# Redesigning a minibinder against a DinB family protein

Our target was a DinB family protein from Bacillales.

Target sequence: MNVLMEQYDFIKRTREALFSYCESIPHADYVHQLDSFGGASMCDLLIHVSYCYRNWIGRQGLQLTEFFEIPPQPEVGVVRTIFREIDTLVDQFIHTYAGKWDVPVIVDIPWQDEPEPRTPLYMFTHTITHEFHHKGQIVSISRHLGHLPPDTDLVP

Starting binder sequence: GKKKLTEQELAKKIYKTAKELAKEKGGSSKKEIAELIEKAFENLRYMLEVLRKEGEVSDEEFKKILKLLVEIAWMAKYD

Structure prediction before any mutation:
């Protein structure tokens, strides 16, 4: 039994609740950028999270250089498709590093002066907690725009 | 003849250059750097297109560099 696969399955279920909520939001609000959130919209933060997953898991973790497309302002249905591709990368990552979670790999992202060693456990944990960080912001943007989001936590 | 930068090396060089430019203007946050990259993107795309027409950059290299610039900007833009 792979604990990280089970953990990621829980994350996917809460992510679907968020996607369903975003679909209920008028499109103008879904793409509305708020200065108080760094100029981000709900849509922008979903796309940002998808790029972070694709880089940390796909480029850094799996040493891949060819990827699915991420358009700049997709509708939620397209975002779902993007995250299905991300789920494939996460599945591949978890299987690749089974038994090696504490063995560092070299990570070289653009704002680093030098490549740094990071464990696959760190890379996985960073990426999933980063998603939840931005999920909180997405929900908060919708509240600022006058909407009442559902509970998107693991325990409703 | 000259040694070509890999796509990763070029991406790091672009980020470092944008960081130095932001620093000269009094800021160097990741958001400011991402905004500089986005503002410069059309000019970089045009310059890369010229190099592609001259045979200095292949069609494959051109596409990869542009995609990497977009990826860098999106990752750096939000906290």
């Amino acid at each position: 039994m792979n604990v990280l696969m089970e953990q990621y399955d829980f994350i996917k279920r809460t992510r679907e609740a968020l996607f369903s909520y975003c679909e209920s939001i008028p499109h103008a609000d879904y793409v509305h950028q708020l200065d108080s959130f760094g100029g981000a919209s709900m849509c922008d933060l979903l796309i940002h999270v998808s790029y972070c997953y694709r880089n940390w898991i796909g480029r850094q973790g799996l040493q891949l250089t060819e990827f699915f497309e991420i358009p700049p302002q997709p509708e939620v249905g397209v975002v779902r498709t993007i995250f299905r591709e991300i789920d494939t990368l996460v599945d591949q990552f978890i299987h690749t590093y089974a038994g090696k979670w504490d063995v560092p790999v070299i990570v070289d992202i653009p704002w680093q002066d030098e490549p740094e060693p990071r464990t696959p456990l760190y890379m996985f944990t960073h990426t999933i907690t980063h998603e939840f960080h931005h999920k909180g912001q997405i929900v908060s943007i919708s509240r600022h725009l006058g909407h009442l989001p559902p509970d998107t936590d693991l325990v409703p | 003849g000259k040694k070509k930068l890999t796509e990763q090396e070029l991406a790091k060089k672009i980020y470092k250059t944008a960081k130095e430019l932001a620093k000269e203007k009094g800021g160097s946050s990741k958001k400011e750097i991402a905004e500089l990259i986005e503002k410069a993107f059309e000019n970089l795309r045009y310059m890369l297109e010229v190099l592609r027409k001259e045979g200095e950059v292949s069609d494959e290299e051109f596409k990869k560099i542009l995609k990497l610039l977009v990826e860098i900007a999106w990752m750096a833009k939000y906290d």

Every structure and binding effect described here was computed, and none was measured.

## Trial 1: K64E+Y78F

We began with the starting design as our template, meaning the best design so far. Its K64 formed a salt bridge with target E66, while its Y78 lay against target A40, D44, L45 and H48 and hydrogen-bonded to D44.

With K64E+Y78F, predicted affinity was about the same, so the template stayed. F78 kept those neighbors, trading the D44 bond for a backbone hydrogen bond to target H48, while E64 faced the like-charged target E66. The tyrosine hydroxyl seemed dispensable, at least in this pairing.

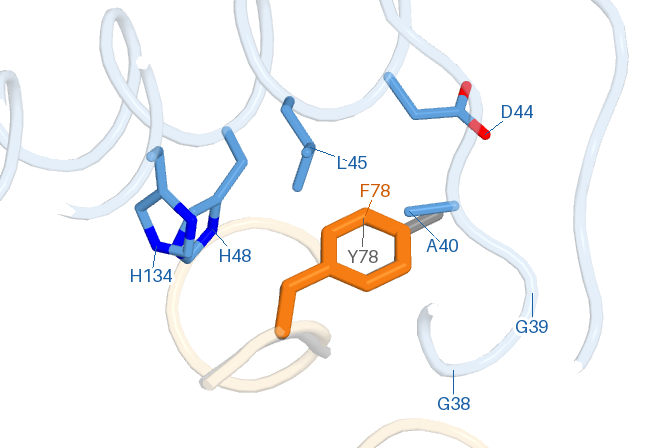
Y78F near target A40, D44, L45 and H48, with the old side chain gray, the new one orange and target residues blue. Throughout, dashed lines are the polar contacts of just the one model drawn; the description keeps to bonds found in a majority of the models.

## Trial 2: Y15M+L68Y

In the binder's first helix, Y15 rested on target P110 and W111. In its third, L68 only grazed target R59.

Y15M+L68Y came out ahead in the prediction and became the template. M15 kept the old contacts, Y68 settled against target R59 and P110, and binder K19 now reached target W111 and D113. The larger ring at 68 may have covered more surface, though neither change was tested alone.

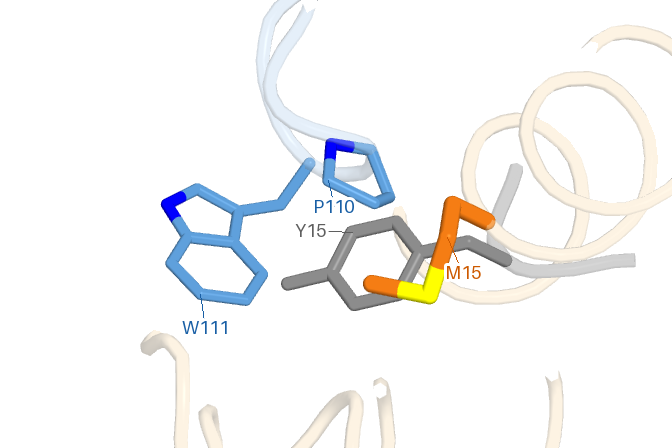
Y15M beside target P110 and W111.

## Trial 3: A76V+Y78T

Next came two branched side chains. One replaced binder A76, which touched target W111 from the third helix. The other replaced Y78, which met target A40, D44, L45 and H48 from the binder's terminal loop.

The pair was predicted to bind far worse, and no reliable complex emerged. Threonine probably could not cover the surface that the ring had, but valine might also have contributed.

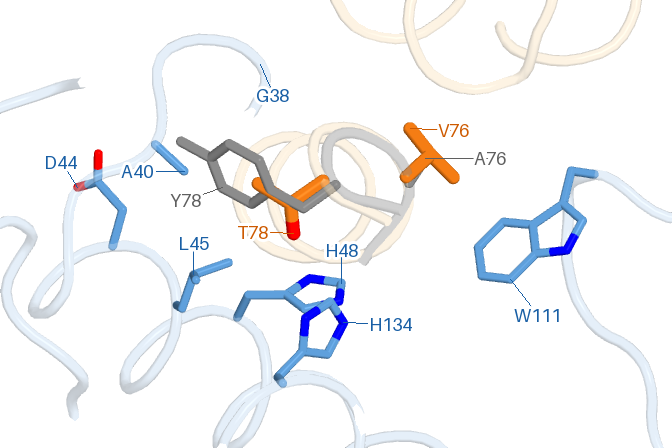
Y78T and A76V among target D44, L45, H48 and W111.

## Trial 4: D79N

The binder's last residue, D79, hydrogen-bonded through its backbone to target H133 and Q137. D79N removed its side-chain charge while preserving its size.

The prediction was essentially level, and the template stood. N79 retained the bond to target Q137. Because these contacts used the backbone, the charge may have mattered little.

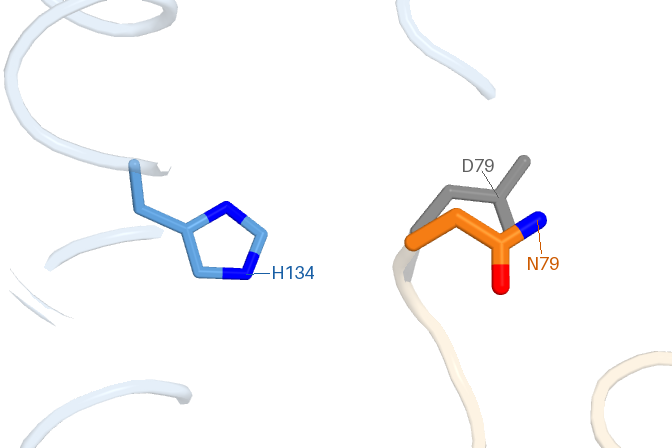
D79N beside target H134.

## Trial 5: K64Y+Y78V

Here tyrosine replaced binder K64, the salt-bridge partner of target E66, and valine replaced the binder's Y78 ring beside target L45 and H48.

This was a far poorer predicted binder, with no dependable placement on the target. As with threonine, losing the ring was a plausible cause, although the positive charge at 64 disappeared too.

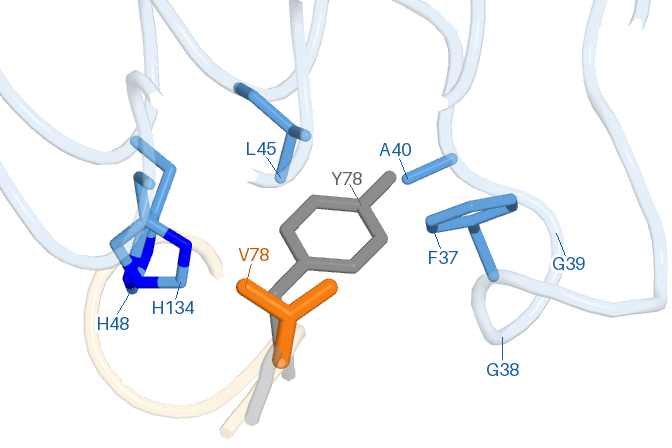
Y78V near target A40, L45 and H48.

## Trial 6: E60D

On the binder's third helix, E60 sat close to another negative charge, target E66. E60D shortened the side chain by one carbon.

Predicted affinity hardly moved, and the change was not kept. D60 remained near target E66, so any repulsion presumably persisted.

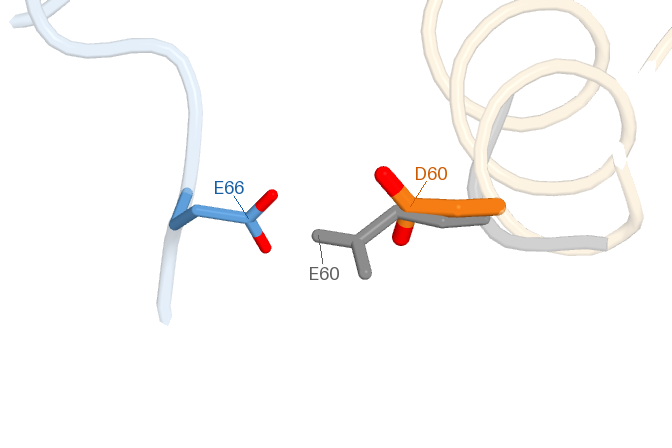
E60D beside target E66.

## Trial 7: K19M+Y78S

Binder K19 leaned on target W111, hydrogen-bonded to its backbone and formed a salt bridge with target D113. It became methionine, while binder Y78, on the target patch around L45 and H48, became serine.

The variant underperformed badly in silico, leaving no trustworthy structure to inspect. Methionine could not supply a salt bridge, and serine offered little packing surface, so either loss could have been responsible.

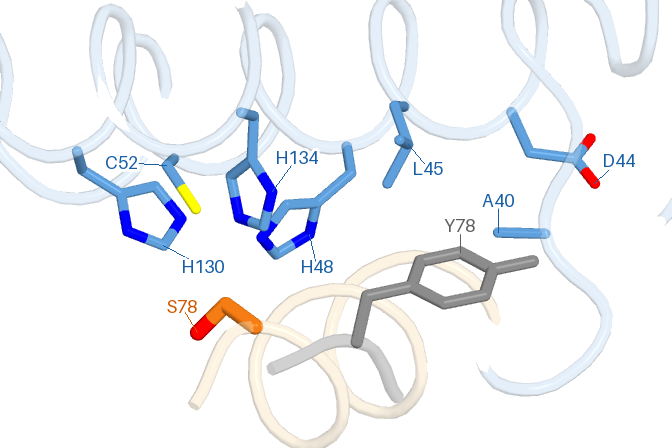
Y78S among target A40, D44, L45 and H48.

## Trial 8: W74T+D79Y

From the third helix, binder W74 spread across target D44, I47, H48 and Y51, with a backbone hydrogen bond to H48. It became threonine, and binder D79, bonded to target H133 and Q137, became tyrosine.

Predicted affinity was far lower, and the binding geometry was uncertain. Removing the broad indole ring was a likely cost, though we could not exclude trouble from the bulk at 79.

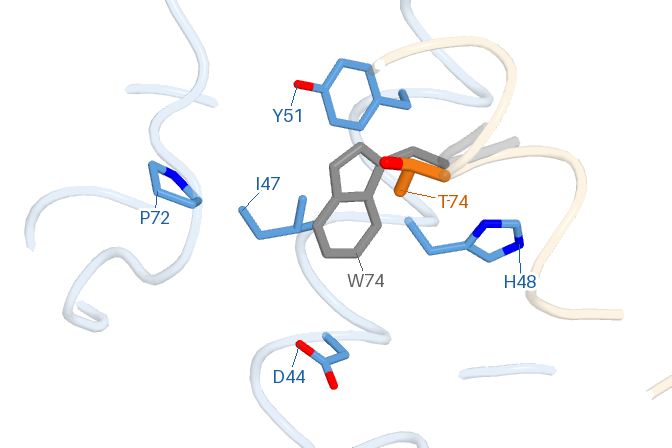
W74T against target D44, I47, H48 and Y51.

## Trial 9: K64Y+D79H

This trial put rings in place of binder K64, paired with target E66, and binder D79, whose backbone met target H133 and Q137.

The design came out behind in the prediction. Y64 hydrogen-bonded to target R59 instead, and H79 kept only the bond to target Q137. Binder M15 and K19 also lost contacts with target W111, although binder I33 gained one. The new interactions may not have repaid the lost salt bridge, but the changes were not separated.

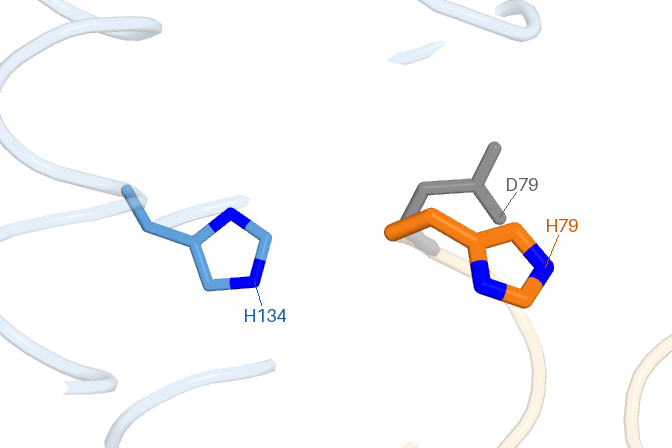
D79H beside target H134.

## Trial 10: A76L

Binder A76 offered just a methyl group to target W111. A76L extended it into a larger hydrophobic side chain.

The result was a far better predicted binder, and it became the template. L76 still met target W111, plausibly filling the space beside the indole more completely. Elsewhere, binder A11 and K12 gained contact with target P110, and binder K31 bonded to the backbone of target G38, so some benefit may have come from a resettling of the interface.

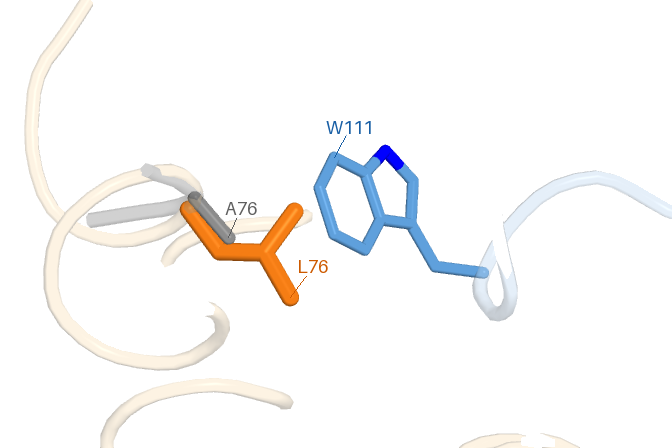
A76L beside target W111.

## Trial 11: E7Q

In this template, E7 on the binder's first helix formed a salt bridge with target R59. E7Q kept roughly the same shape without the charge.

It fell far behind in the prediction. Q7 hydrogen-bonded to target R59 and touched target T65, but a neutral amide was apparently a poor substitute for a carboxylate facing arginine.

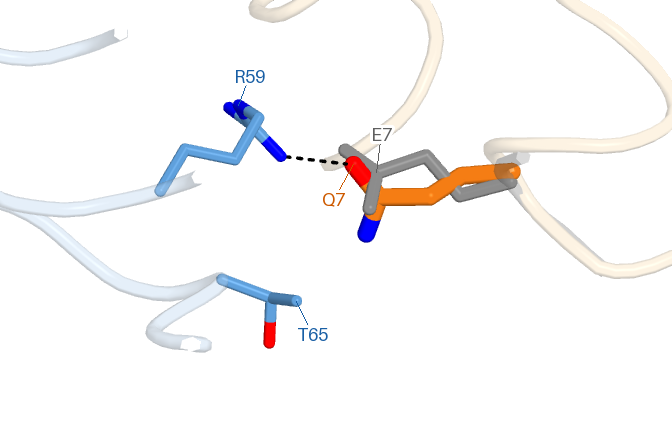
E7Q near target R59 and T65.

## Trial 12: K64E+M75I

By now binder K64 touched and hydrogen-bonded to target T65 as well as pairing with E66. Binder M75 nestled among target Y51, C52, N55 and W111.

K64E+M75I was predicted to bind far worse. I75 kept methionine's neighbors, whereas E64 merely brushed target T65. Hydrogen bonds from binder Q8 to target D108 and from binder E71 to target N55 also disappeared. The contacts made the charge reversal the likelier cause.

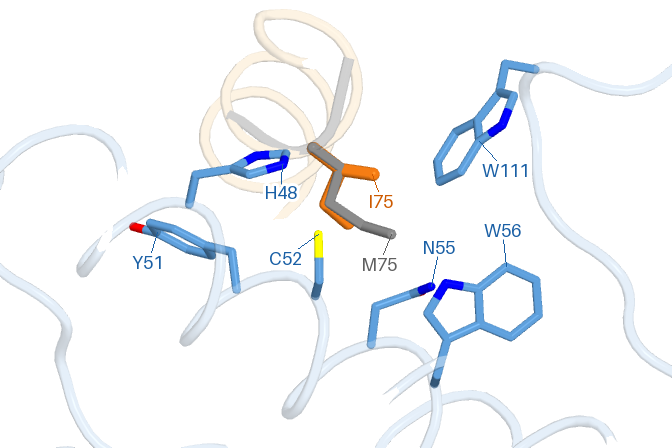
M75I among target Y51, C52, N55 and W111.

## Trial 13: M75I

Then M75I was tried alone, in that same site lined by target Y51, C52, N55 and W111.

It performed about like the template in silico and was not adopted. I75 held those contacts, and losing the bond from binder E71 to target N55 seemed tolerable. That implicated K64E in the previous trial. Why had K64E passed in trial 1? Perhaps lysine mattered more once it also engaged target T65, though the accompanying change differed too.

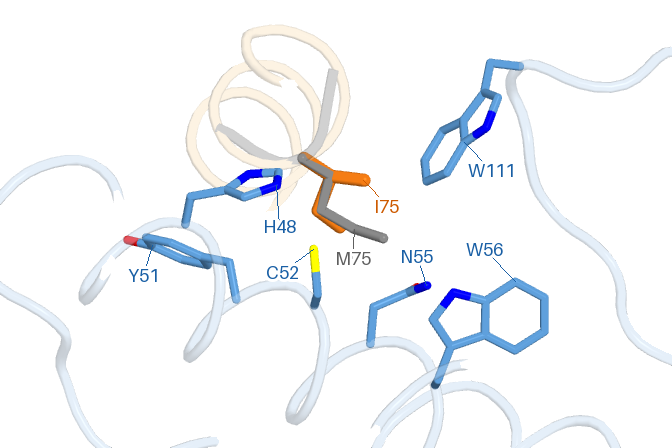
M75I with target H48, Y51, C52, N55, W56 and W111.

## Trial 14: K67N+W74Y

Both changes fell on the binder's third helix, where K67 formed a salt bridge with target E69 and W74 covered target D44, I47, H48 and Y51.

Predicted affinity was much lower. N67 made no lasting contact, and Y74 kept most of tryptophan's partners but lost target D44. The missing charge, the smaller ring or both could have explained the drop.

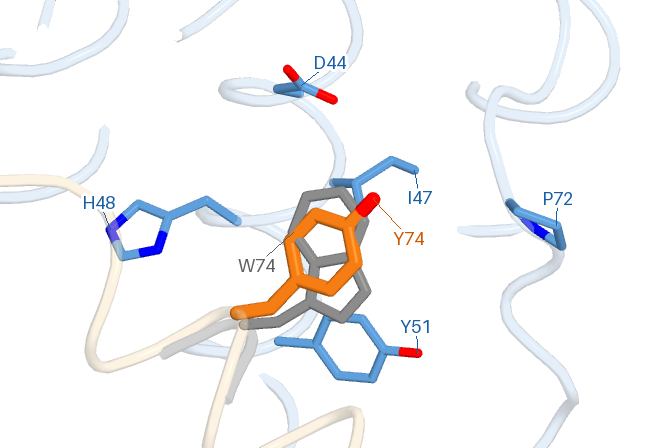
W74Y against target D44, I47, H48 and Y51.

## Trial 15: K64E+W74Y

Tyrosine again replaced binder W74 along the target helix bearing D44 and Y51, this time with a charge reversal at binder K64, the partner of target T65 and E66.

This combination underperformed by a wide margin in silico. E64 had no stable partner, and Y74 again fell short of target D44. With K64E already suspect, the cost of tyrosine itself remained unresolved.

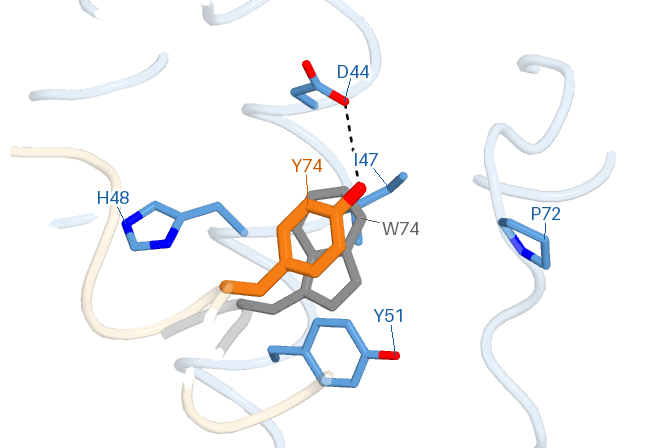
W74Y with target D44, I47, H48, Y51 and P72.

## Trial 16: K64E+D79Q

The same reversal beside target T65 and E66 was paired with glutamine at binder D79, whose backbone in this template bonded to target H133.

The variant came out far behind in the prediction. E64 made only glancing contact with target T65, and the backbone bond of Q79 went to target Q137. Since an amide at 79 had been tolerated earlier, losing lysine seemed the stronger explanation.

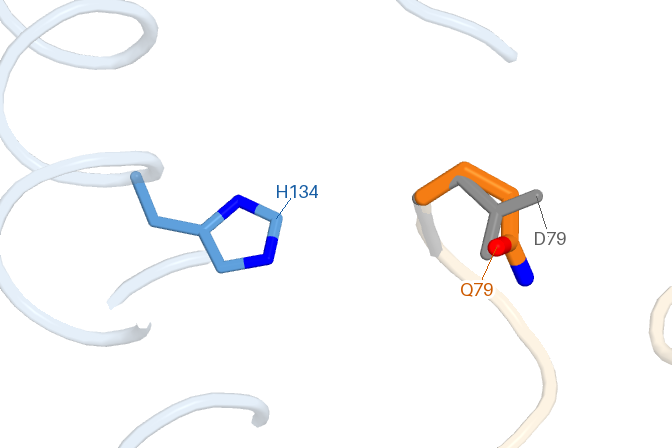
D79Q beside target H134.

## Trial 17: A11V+K12M

Back on the binder's first helix, A11 and K12 both touched target P110, and K12 formed a salt bridge with target D108. The changes made both more hydrophobic.

The design was predicted to bind worse. M12 lay against target D108 and P110, but V11 made no consistent contact, and binder E7 lost its salt bridge to target R59. Hydrophobic contact apparently did not make up for the lost charge pairs, though neither change could be blamed alone.

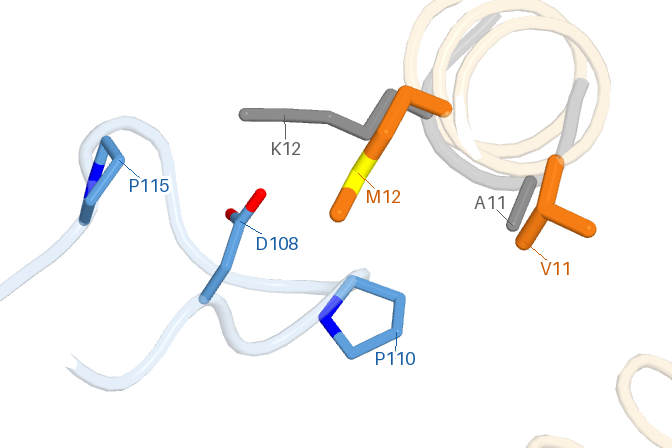
K12M and A11V near target D108, P110 and P115.

## Trial 18: K12D+E60D

Aspartate replaced both binder K12, which met target D108 and P110, and binder E60, near target E66.

The outcome was a much poorer predicted binder. Neither aspartate held a target contact, binder Q8 lost its hydrogen bonds to target D108, and binder A11 left target P110. E60D had been neutral on an earlier template, so the likelier problem was placing a negative charge opposite target D108.

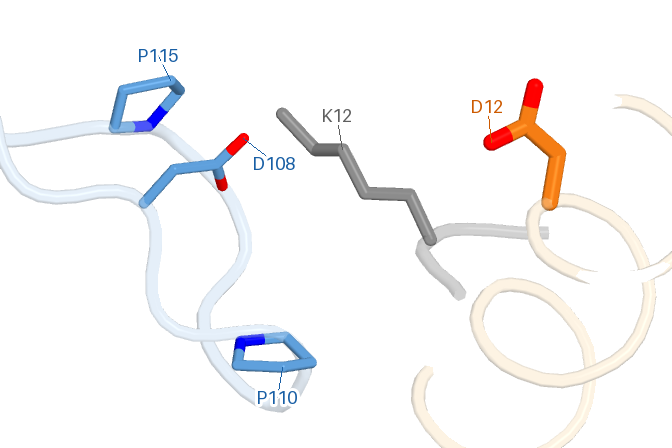
K12D near target D108, P110 and P115.

## Trial 19: M15D+Y78D

Here aspartate replaced binder M15, which rested on target P110 and W111, and binder Y78, which lay against target A40, D44, L45 and H48.

Predicted affinity was far lower, and the binder could not be placed with confidence. Both changes put a short, charged group where a larger side chain had packed, and D78 might also have been repelled by target D44.

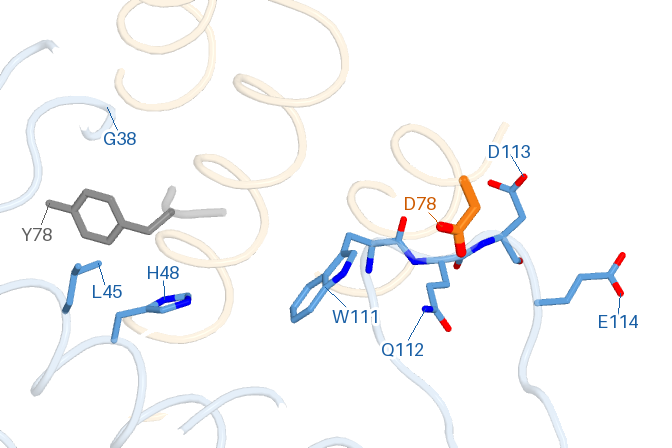
Y78D, with the variant superimposed on the earlier design's pose, near target L45, H48 and W111.

## What the predictions favored

The best design was that of trial 10. It carried Y15M+L68Y+A76L, had a confidently modelled interface and was predicted to bind far better than the start.

Final binder sequence: GKKKLTEQELAKKIMKTAKELAKEKGGSSKKEIAELIEKAFENLRYMLEVLRKEGEVSDEEFKKILKYLVEIAWMLKYD

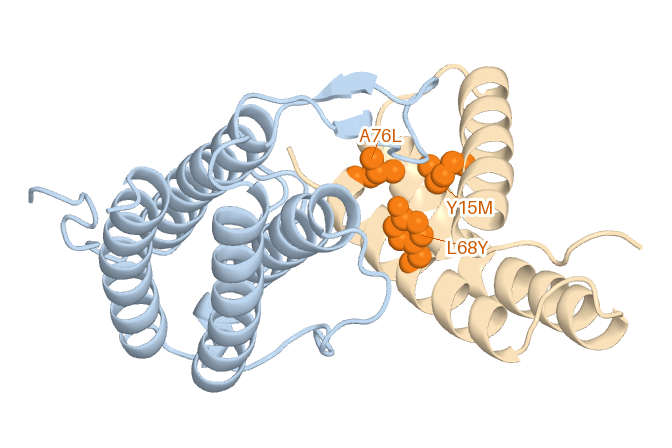
The final complex, with the target pale blue, the binder pale orange and side chains that differ from the start as orange spheres.

So what did this target want? First, the predictions favored hydrophobic cover around target P110 and W111, supplied by binder A11, M15, Y68, I72, M75 and L76. Leucine at 76 gave the clearest gain, while M15 and Y68 were supported only as a pair. Position 75 accepted methionine or isoleucine.

Second, they favored aromatic rings against the target helix carrying D44, H48 and Y51: tryptophan at binder position 74, and tyrosine or phenylalanine at 78. Every design lacking W74 or a ring at 78 fell far behind in the prediction, although each also carried a second change.

Third, they favored complementary charges, with binder E7 facing target R59, binder K12 facing target D108 and binder K64 facing target E66. Binder K19, K67 and E71 also formed salt bridges, but their separate contributions were untested. Conservative changes at binder positions 60 and 79 made little difference.

The changes to avoid, on these predictions, were shrinking the aromatic anchors, putting acids on the packing surfaces, and neutralizing or reversing the paired charges.